Antibody substitutions against an AsnC/Lrp ligand-binding domain

The target is an AsnC/Lrp transcription regulator ligand-binding domain protein from Sulfolobales: MPVKAYILVVTAVGKETDVANSIKRINGVKEANPVYGEYDVVAEIVTDSLDELNKVISQIRKDPSILRTVTLIVM

The starting binder is an antibody Fv: VH: EVQLLESGGGLVQPGGSLRLSCAASGFTLSSYYMMWVRQAPGKGLEWVSSINRYDGSTFYADTVKGRFTISRDNSKNTLYLQMNSLRAEDTAVYYCARVDSGGLYALDYWGQGTLVTVSS VL: QSALTQPASVSGSPGQSITISCTGTSSDVRDLDFASWYQQHPGKAPKLMIYDVSKRPSGVSNRFSGSKSGNTASLTISGLQAEDEADYYCSSHDSGANPVFGTGTKVTVL

A model of the two together, with the target as the first chain:
């Protein structure tokens, strides 16, 4: 069964668009946009398994411009 | 059976244009993250361009940005690379490759490549 | 310069084991958790041999194995055979998710 999640990202100042573009590049990312508010980027991730979701999240967290993330897995 | 078949390579003068095609069979192209990878004669592999399977976002190596455009036609199950303002350093075999659904950048199927030669 | 450095060549006799290294040399290549390895015979397209560091695709011989330690991924070919003579490339990605290929290693079977 496909797994769907949203990831909320806080970036370093001025890095919102660069981070969104980097996240879009990752296989399994359906959408990633810079946003206004407490978070700077919101991404939608769709993978075939939780294992693949964890790989996507791990790759996202390697970006040094990312300060904090929150992952919301869809029930 | 998954297959990728590149075409459109040839000899072109500097400043010219070529359009490469990659016909996919055995899978739905738009369901997979796809790449173009090139290899200059006697050299290593170099990533050129990618297209995401969902929103169709495109990405380019700095060496080709602004000159090359990746695209796909889902009705023909075909990936394209439009190459403009070609330079001698673009001379290479160009491969079309599919990213495995279980890996982030594992290229599980490759075409046999098409040669692009840029020479006066 | 390439962010993933491999030795230019490695050689071995039939039946021996050889190991090819792939070392991240750029600050953008943090680790090799998703390293892949490709085999390329002359005039042929690359073939995926290893993905996710140590996983083998269906149809790839168990003589090929992968590992990593710190900032170095390794491909080991055991029971070396004449058909293993080829170029081998590692691959990973930088922190911005751009694909990166290693410099390549020519394997010679003596």
């Amino acid at each position: 069964m496909p797994v769907k999640a949203y990831i909320l990202v806080v970036t370093a100042v001025g890095k919102e668009t660069d981070v969104a573009n980097s996240i879009k590049r990752i296989n399994g990312v359906k959408e990633a946009n810079p946003v206004y508010g407490e978070y700077d980027v919101v991404a939608e991730i769709v993978t075939d398994s939780l294992d693949e979701l964890n790989k996507v999240i791990s790759q996202i967290r390697k970006d040094p411009s990312i300060l904090r993330t929150v992952t919301l897995i869809v029930m | 059976e998954v297959q990728l078949l590149e075409s459109g390579g040839g000899l072109v003068q500097p400043g010219g244009s070529l359009r490469l095609s990659c016909a996919a069979s055995g899978f739905t192209l738009s369901s997979y993250y796809m790449m173009w990878v090139r290899q200059a004669p006697g050299k290593g592999l170099e990533w050129v361009s990618s297209i995401n399977r969902y929103d169709g976002s495109t990405f380019y190596a700095d060496t080709v940005k602004g000159r090359f455009t990746i695209s796909r036609d889902n009705s023909k199950n075909t990936l394209y690379l439009q190459m403009n303002s070609l330079r001698a350093e673009d001379t290479a075999v160009y491969y079309c490759a599919r990213v495995d659904s279980g890996g982030l950048y594992a290229l599980d199927y490759w075409g046999q490549g098409t040669l692009v030669t840029v020479s006066s | 310069q390439s962010a993933l450095t491999q030795p230019a060549s490695v050689s071995g006799s039939p039946g021996q084991s050889i190991t090819i290294s792939c070392t991240g040399t750029s600050s953008d290549v943090r680790d090799l958790d998703f390293a892949s390895w490709y085999q390329q015979h002359p005039g042929k397209a690359p073939k995926l041999m290893i993905y996710d560091v140590s996983k083998r695709p269906s149809g790839v011989s168990n003589r090929f194995s992968g590992s990593k330690s710190g900032n170095t991924a390794s491909l080991t070919i055991s029971g070396l055979q004449a058909e293993d003579e080829a170029d081998y490339y590692c691959s990973s990605h930088d922190s911005g998710a751009n694909p990166v290929f290693g410099t390549g290693t020519k394997v010679t079977v003596l």

The site spans two stretches of the target, roughly Ser22 to Lys30 and Val46 to Ser65, with helices, loops and strands rich in charged residues. Antibody residues carry HC (heavy chain) or LC (light chain) and are numbered sequentially along each chain; unlabelled residues are the target's. All structures and effects on binding are computed, not measured: they are a prediction model's plausible guesses.

Trial 1 makes HC Y105F + LC F34Q + LC G96K. HC Tyr105 and the LC Gly96 backbone hydrogen-bond to Arg25, while LC Phe34 rests against Lys55. The trio ranks higher and becomes the running best. HC Phe105 loses its bond, but LC Gln34 bonds to the Lys55 backbone and LC Lys96 forms a salt bridge with Asp63, which may more than compensate.

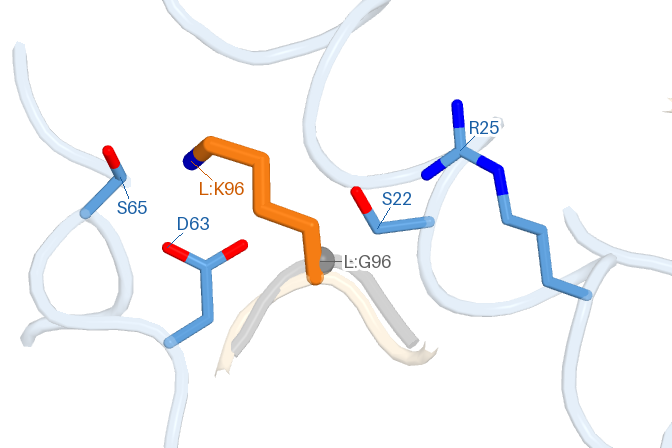
LC G96K near Ser22, Arg25, Asp63 and Ser65, with the old side chain gray, the new orange and target residues blue. Only one of the repeated predictions is pictured each time, with dashes for its possible hydrogen bonds; the text follows the consensus of the predictions, so the two can differ.

Trial 2 tries LC S95E + LC A97L. The serine grazes the Lys62 region, and the alanine touches Ile26 and Gln59. Predicted binding is worse. The leucine additionally reaches Ser22 and Arg25, but the glutamate finds no steady partner and LC Gln34 loses Lys55, possibly outweighing the extra packing.

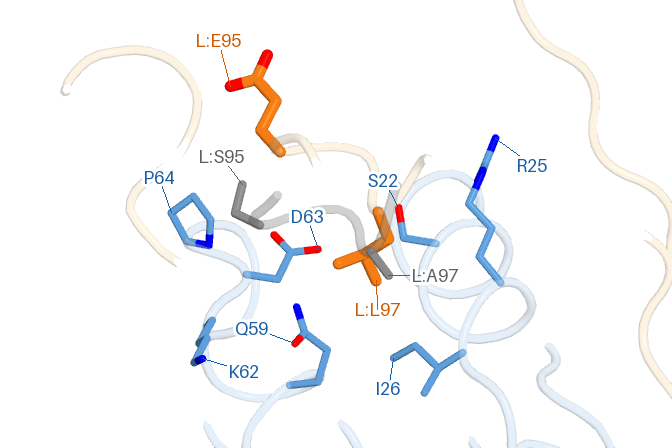
LC S95E + LC A97L near Arg25, Ile26, Gln59 and Lys62.

Trial 3, HC D100P, replaces an aspartate whose backbone bonds to Asn27. The substitution is computed to be favorable and is kept. Proline preserves that bond, neighboring HC glycines rearrange theirs, and HC Asp55 gains a salt bridge with Lys24. Proline's ring may steady the loop in a useful shape.

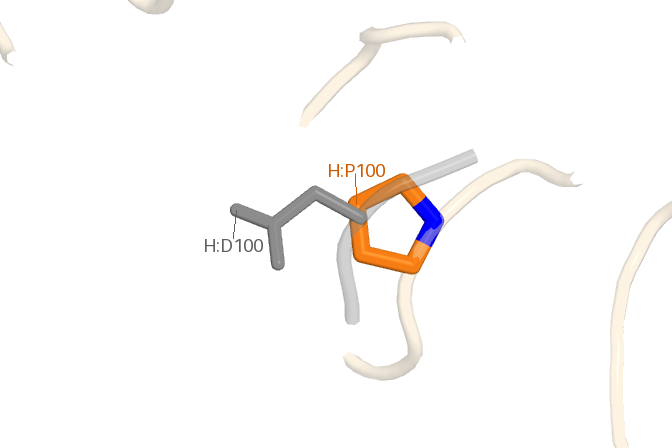
The HC D100P substitution.

In trial 4, HC Y33D + LC N98D changes two residues that each touch and hydrogen-bond to Arg25. This design ranks lower. LC Asp98 pairs with Arg25, but HC Asp33 only skims Asn27, and LC Lys96 loses Asp63. The new charge pair apparently cannot replace what is lost.

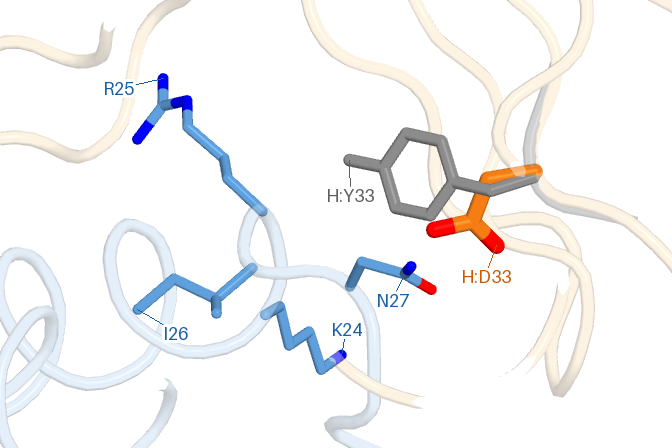
HC Y33D beside Lys24 through Asn27.

Trial 5 is HC F59L, at a ring lying against Lys24 and Arg25. It is predicted to bind far worse. Leucine holds only Arg25, and the bridge from HC Asp55 to Lys24 disappears. The broad ring probably helps position that lysine.

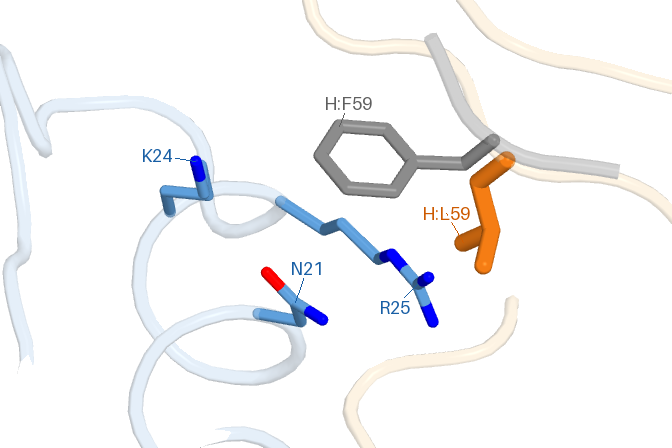
HC F59L with Asn21, Lys24 and Arg25.

Trial 6 introduces HC V99H + HC G103S, where the valine touches Asn27 and the glycine backbone bonds to Glu52. The pair is expected to hurt. Histidine adds a hydrogen bond to Asn27, but the serine loses the Glu52 bond and HC Leu104 loses contacts with both. This loop may have little room for larger residues.

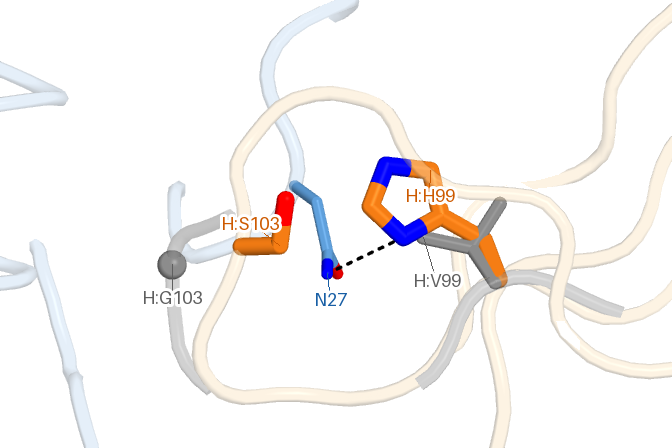
HC V99H + HC G103S near Asn27, with the old binder laid onto the new pose.

Trial 7 combines HC Y33A + HC N52Q + HC P100W. The tyrosine bonds to Arg25, the asparagine to the Lys24 and Val29 backbones, and the proline backbone to Asn27. The result ranks far lower. Glutamine trades Val29 for Arg25, while alanine and tryptophan merely brush Asn27. Losing several anchors together is the likely cost.

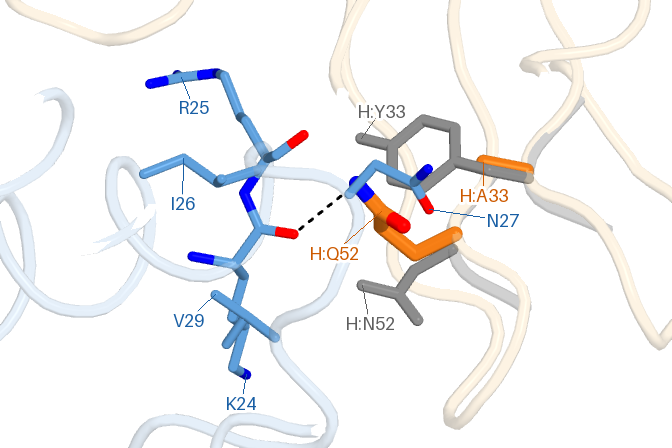
HC Y33A + HC N52Q near Lys24, Arg25, Asn27 and Val29.

Trial 8 makes HC D55G + HC G103N + LC S95I, at residues contacting Lys24, Glu52 and Lys62, respectively. By the model, binding is less likely. The Lys24 salt bridge goes, the asparagine backbone bonds to Asn27 instead of Glu52, and isoleucine makes only glancing contact. Any of these could be responsible.

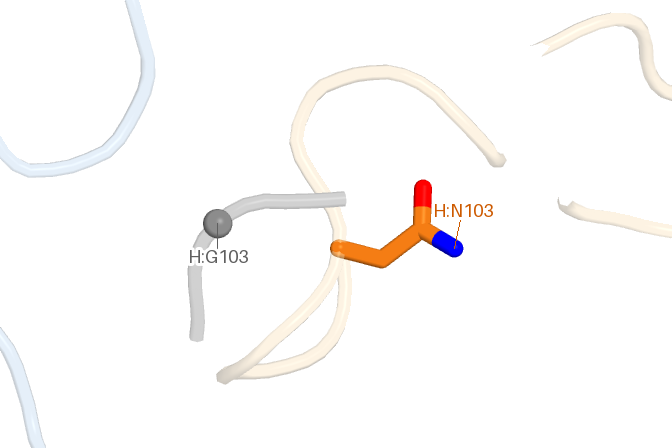
HC G103N, with the old binder laid onto the new pose.

Trial 9 tests HC G103N + LC D52N. The glycine bonds to Glu52; the aspartate pairs with Lys55 but sits near the like-charged Asp51. The combination is computed to be unfavorable. LC Asn52 sheds the repulsion along with the salt bridge, and HC Asn103 again switches to Asn27. Glycine may suit this turn best, though it is never replaced alone.

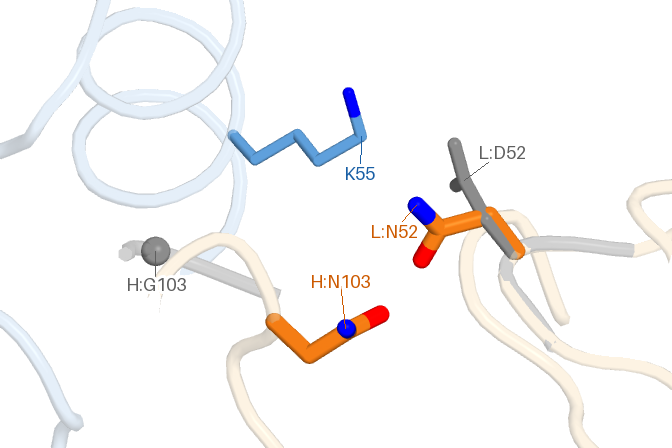
HC G103N + LC D52N with Lys55, the old binder laid onto the new pose.

Trial 10 brings HC N52D + HC Y54F. The asparagine bonds to the Lys24 and Val29 backbones, and the tyrosine lies on Val29 and Lys30. Predicted to bind better, this becomes the running best. HC Asp52 forms a salt bridge with Lys24, HC Phe54 also covers Gly28 and Val46, and HC Arg53 gains bonds to Asn27 and Val46. Charge pairing and nonpolar packing may both contribute.

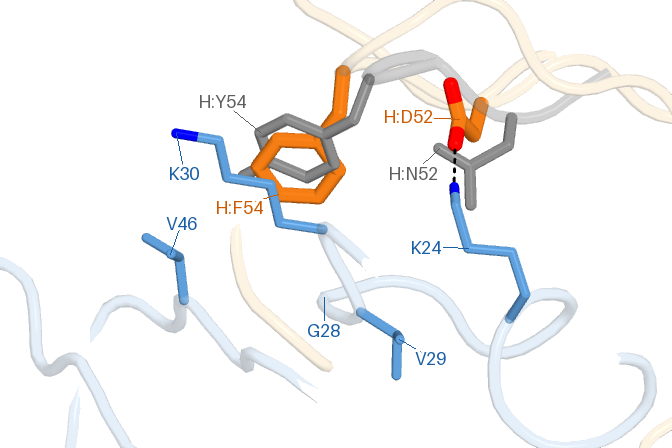
HC N52D + HC Y54F with Lys24, Gly28, Val29, Lys30 and Val46.

Trial 11 applies HC F59R + LC D52M + LC S95H. The phenylalanine covers Lys24 and Arg25, the aspartate pairs with Lys55, and the serine has only marginal contacts. The variant ranks far lower. The model cannot place it confidently, so its contacts are unknown, but adding positive charge and removing negative charge beside basic residues plausibly hurts.

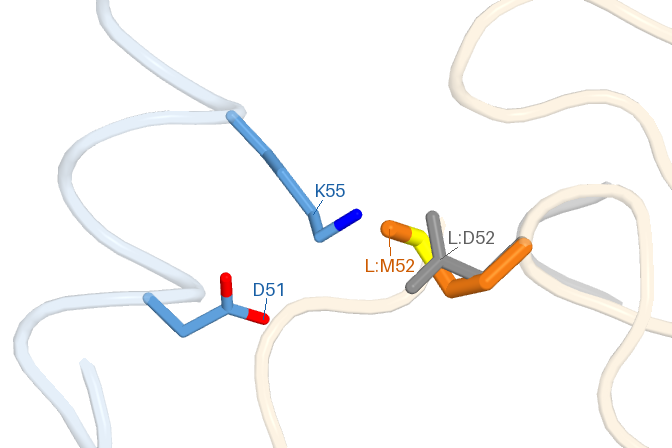
LC D52M near Asp51 and Lys55, laid onto the earlier design's pose.

Trial 12, HC F54T, replaces the ring spanning Gly28, Val29, Lys30 and Val46. Binding is far less likely, by the model. Threonine bonds to Lys24 but retains only Lys30 of that patch, suggesting that broad coverage matters more here than a hydrogen bond.

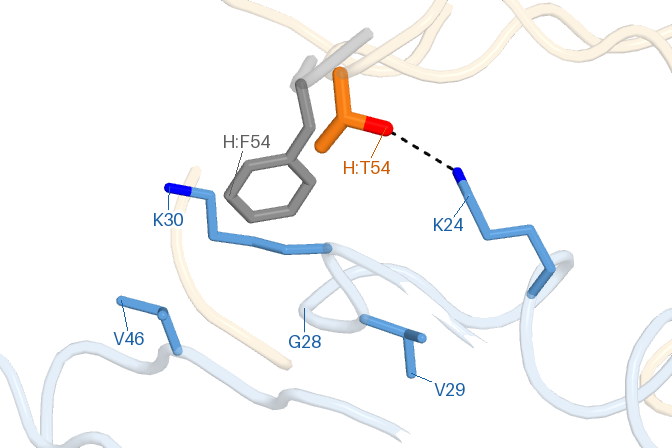
HC F54T with Lys24, Gly28, Val29, Lys30 and Val46.

In trial 13, HC D55E lengthens an acid paired with Lys24. It ranks lower. Glutamate has the same charge yet makes no lasting contact, so the salt bridge seems to depend on aspartate's shorter reach.

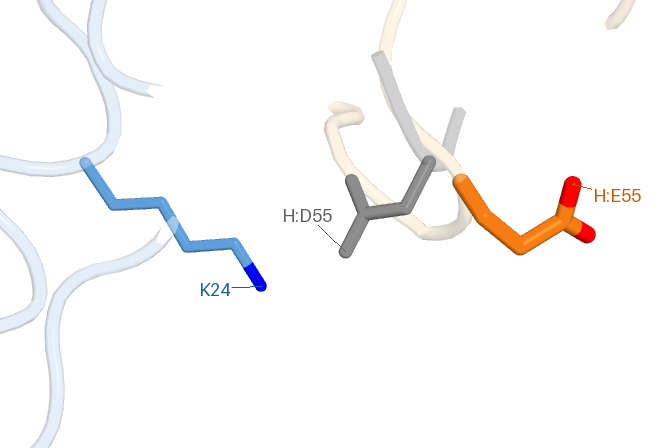
HC D55E beside Lys24.

Trial 14 makes HC R53L + HC S101Y + LC D31Q. The arginine bonds to Asn27 and Val46, the serine bonds to Asp48, and the aspartate grazes Lys62. Predicted binding is far worse. No reliable pose emerges to explain why, though lost hydrogen bonds and tyrosine's bulk are candidates.

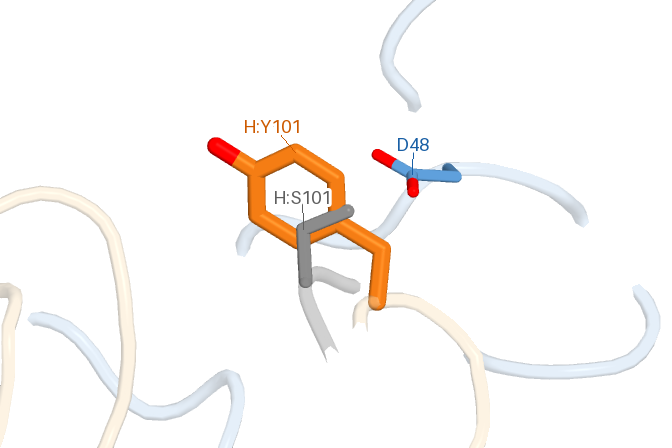
HC S101Y near Asp48, laid onto the earlier design's pose.

Trial 15 is HC G102V, at a glycine whose backbone bonds to Asn27. It ranks about the same, and the running best stands. Valine loses that bond and skims Glu52, while HC Leu104 and HC Phe105 find new contacts. Gains and losses perhaps cancel.

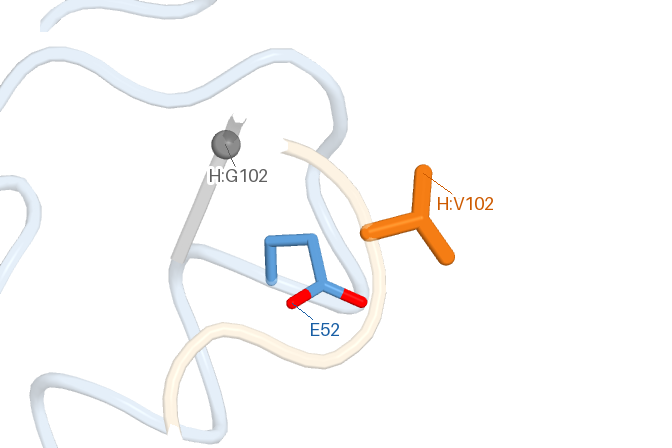
HC G102V near Glu52, with the old binder laid onto the new pose.

Trial 16 tries HC Y33F + HC F54Y + LC Q34F. The tyrosine and glutamine bond to the Arg25 and Lys55 backbones, respectively, and the phenylalanine covers the Val29 patch. The set is computed to be unfavorable. HC Tyr54 gains bonds to the Gly28 and Val46 backbones, but both new phenylalanines pack without hydrogen bonding, which may be the greater loss.

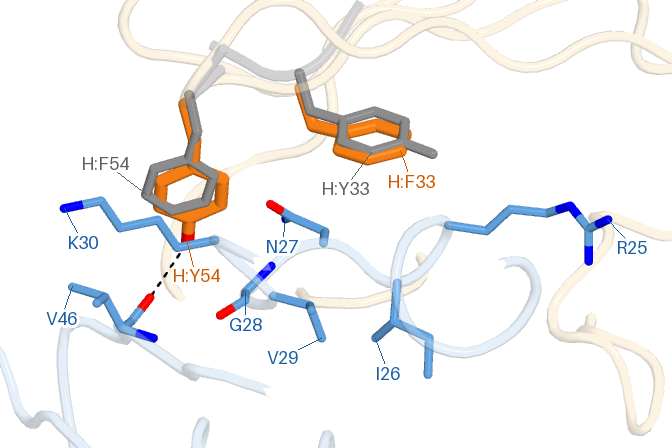
HC Y33F + HC F54Y near Arg25 through Lys30 and Val46.

The overall best is the design from trial 10, which ranks far higher than the start and has a confidently predicted interface. It carries HC N52D + HC Y54F + HC D100P + HC Y105F + LC F34Q + LC G96K: VH: EVQLLESGGGLVQPGGSLRLSCAASGFTLSSYYMMWVRQAPGKGLEWVSSIDRFDGSTFYADTVKGRFTISRDNSKNTLYLQMNSLRAEDTAVYYCARVPSGGLFALDYWGQGTLVTVSS VL: QSALTQPASVSGSPGQSITISCTGTSSDVRDLDQASWYQQHPGKAPKLMIYDVSKRPSGVSNRFSGSKSGNTASLTISGLQAEDEADYYCSSHDSKANPVFGTGTKVTVL

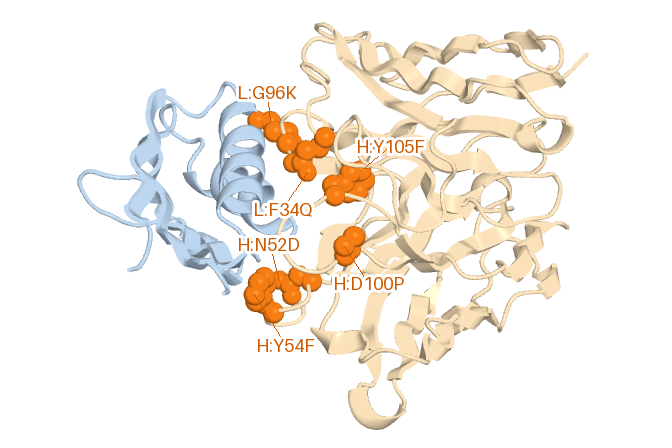
The final complex, with the target pale blue, the binder pale orange and substituted side chains as orange spheres.

The predictions favor aromatic rings where HC Phe54 covers the Val29 patch and HC Phe59 meets Lys24 and Arg25, a short acid at HC Asp55 facing Lys24, and proline at HC position 100. Single substitutions support each of these. Combined substitutions more tentatively favor matching charges, with HC Asp52 at Lys24, LC Asp52 at Lys55 and LC Lys96 at Asp63, plus hydrogen bonds to the target backbone from HC Tyr33, HC Arg53 and LC Gln34. The predictions argue against shrinking those rings, lengthening or removing the acids that face lysines and, less certainly, adding a side chain at HC Gly103.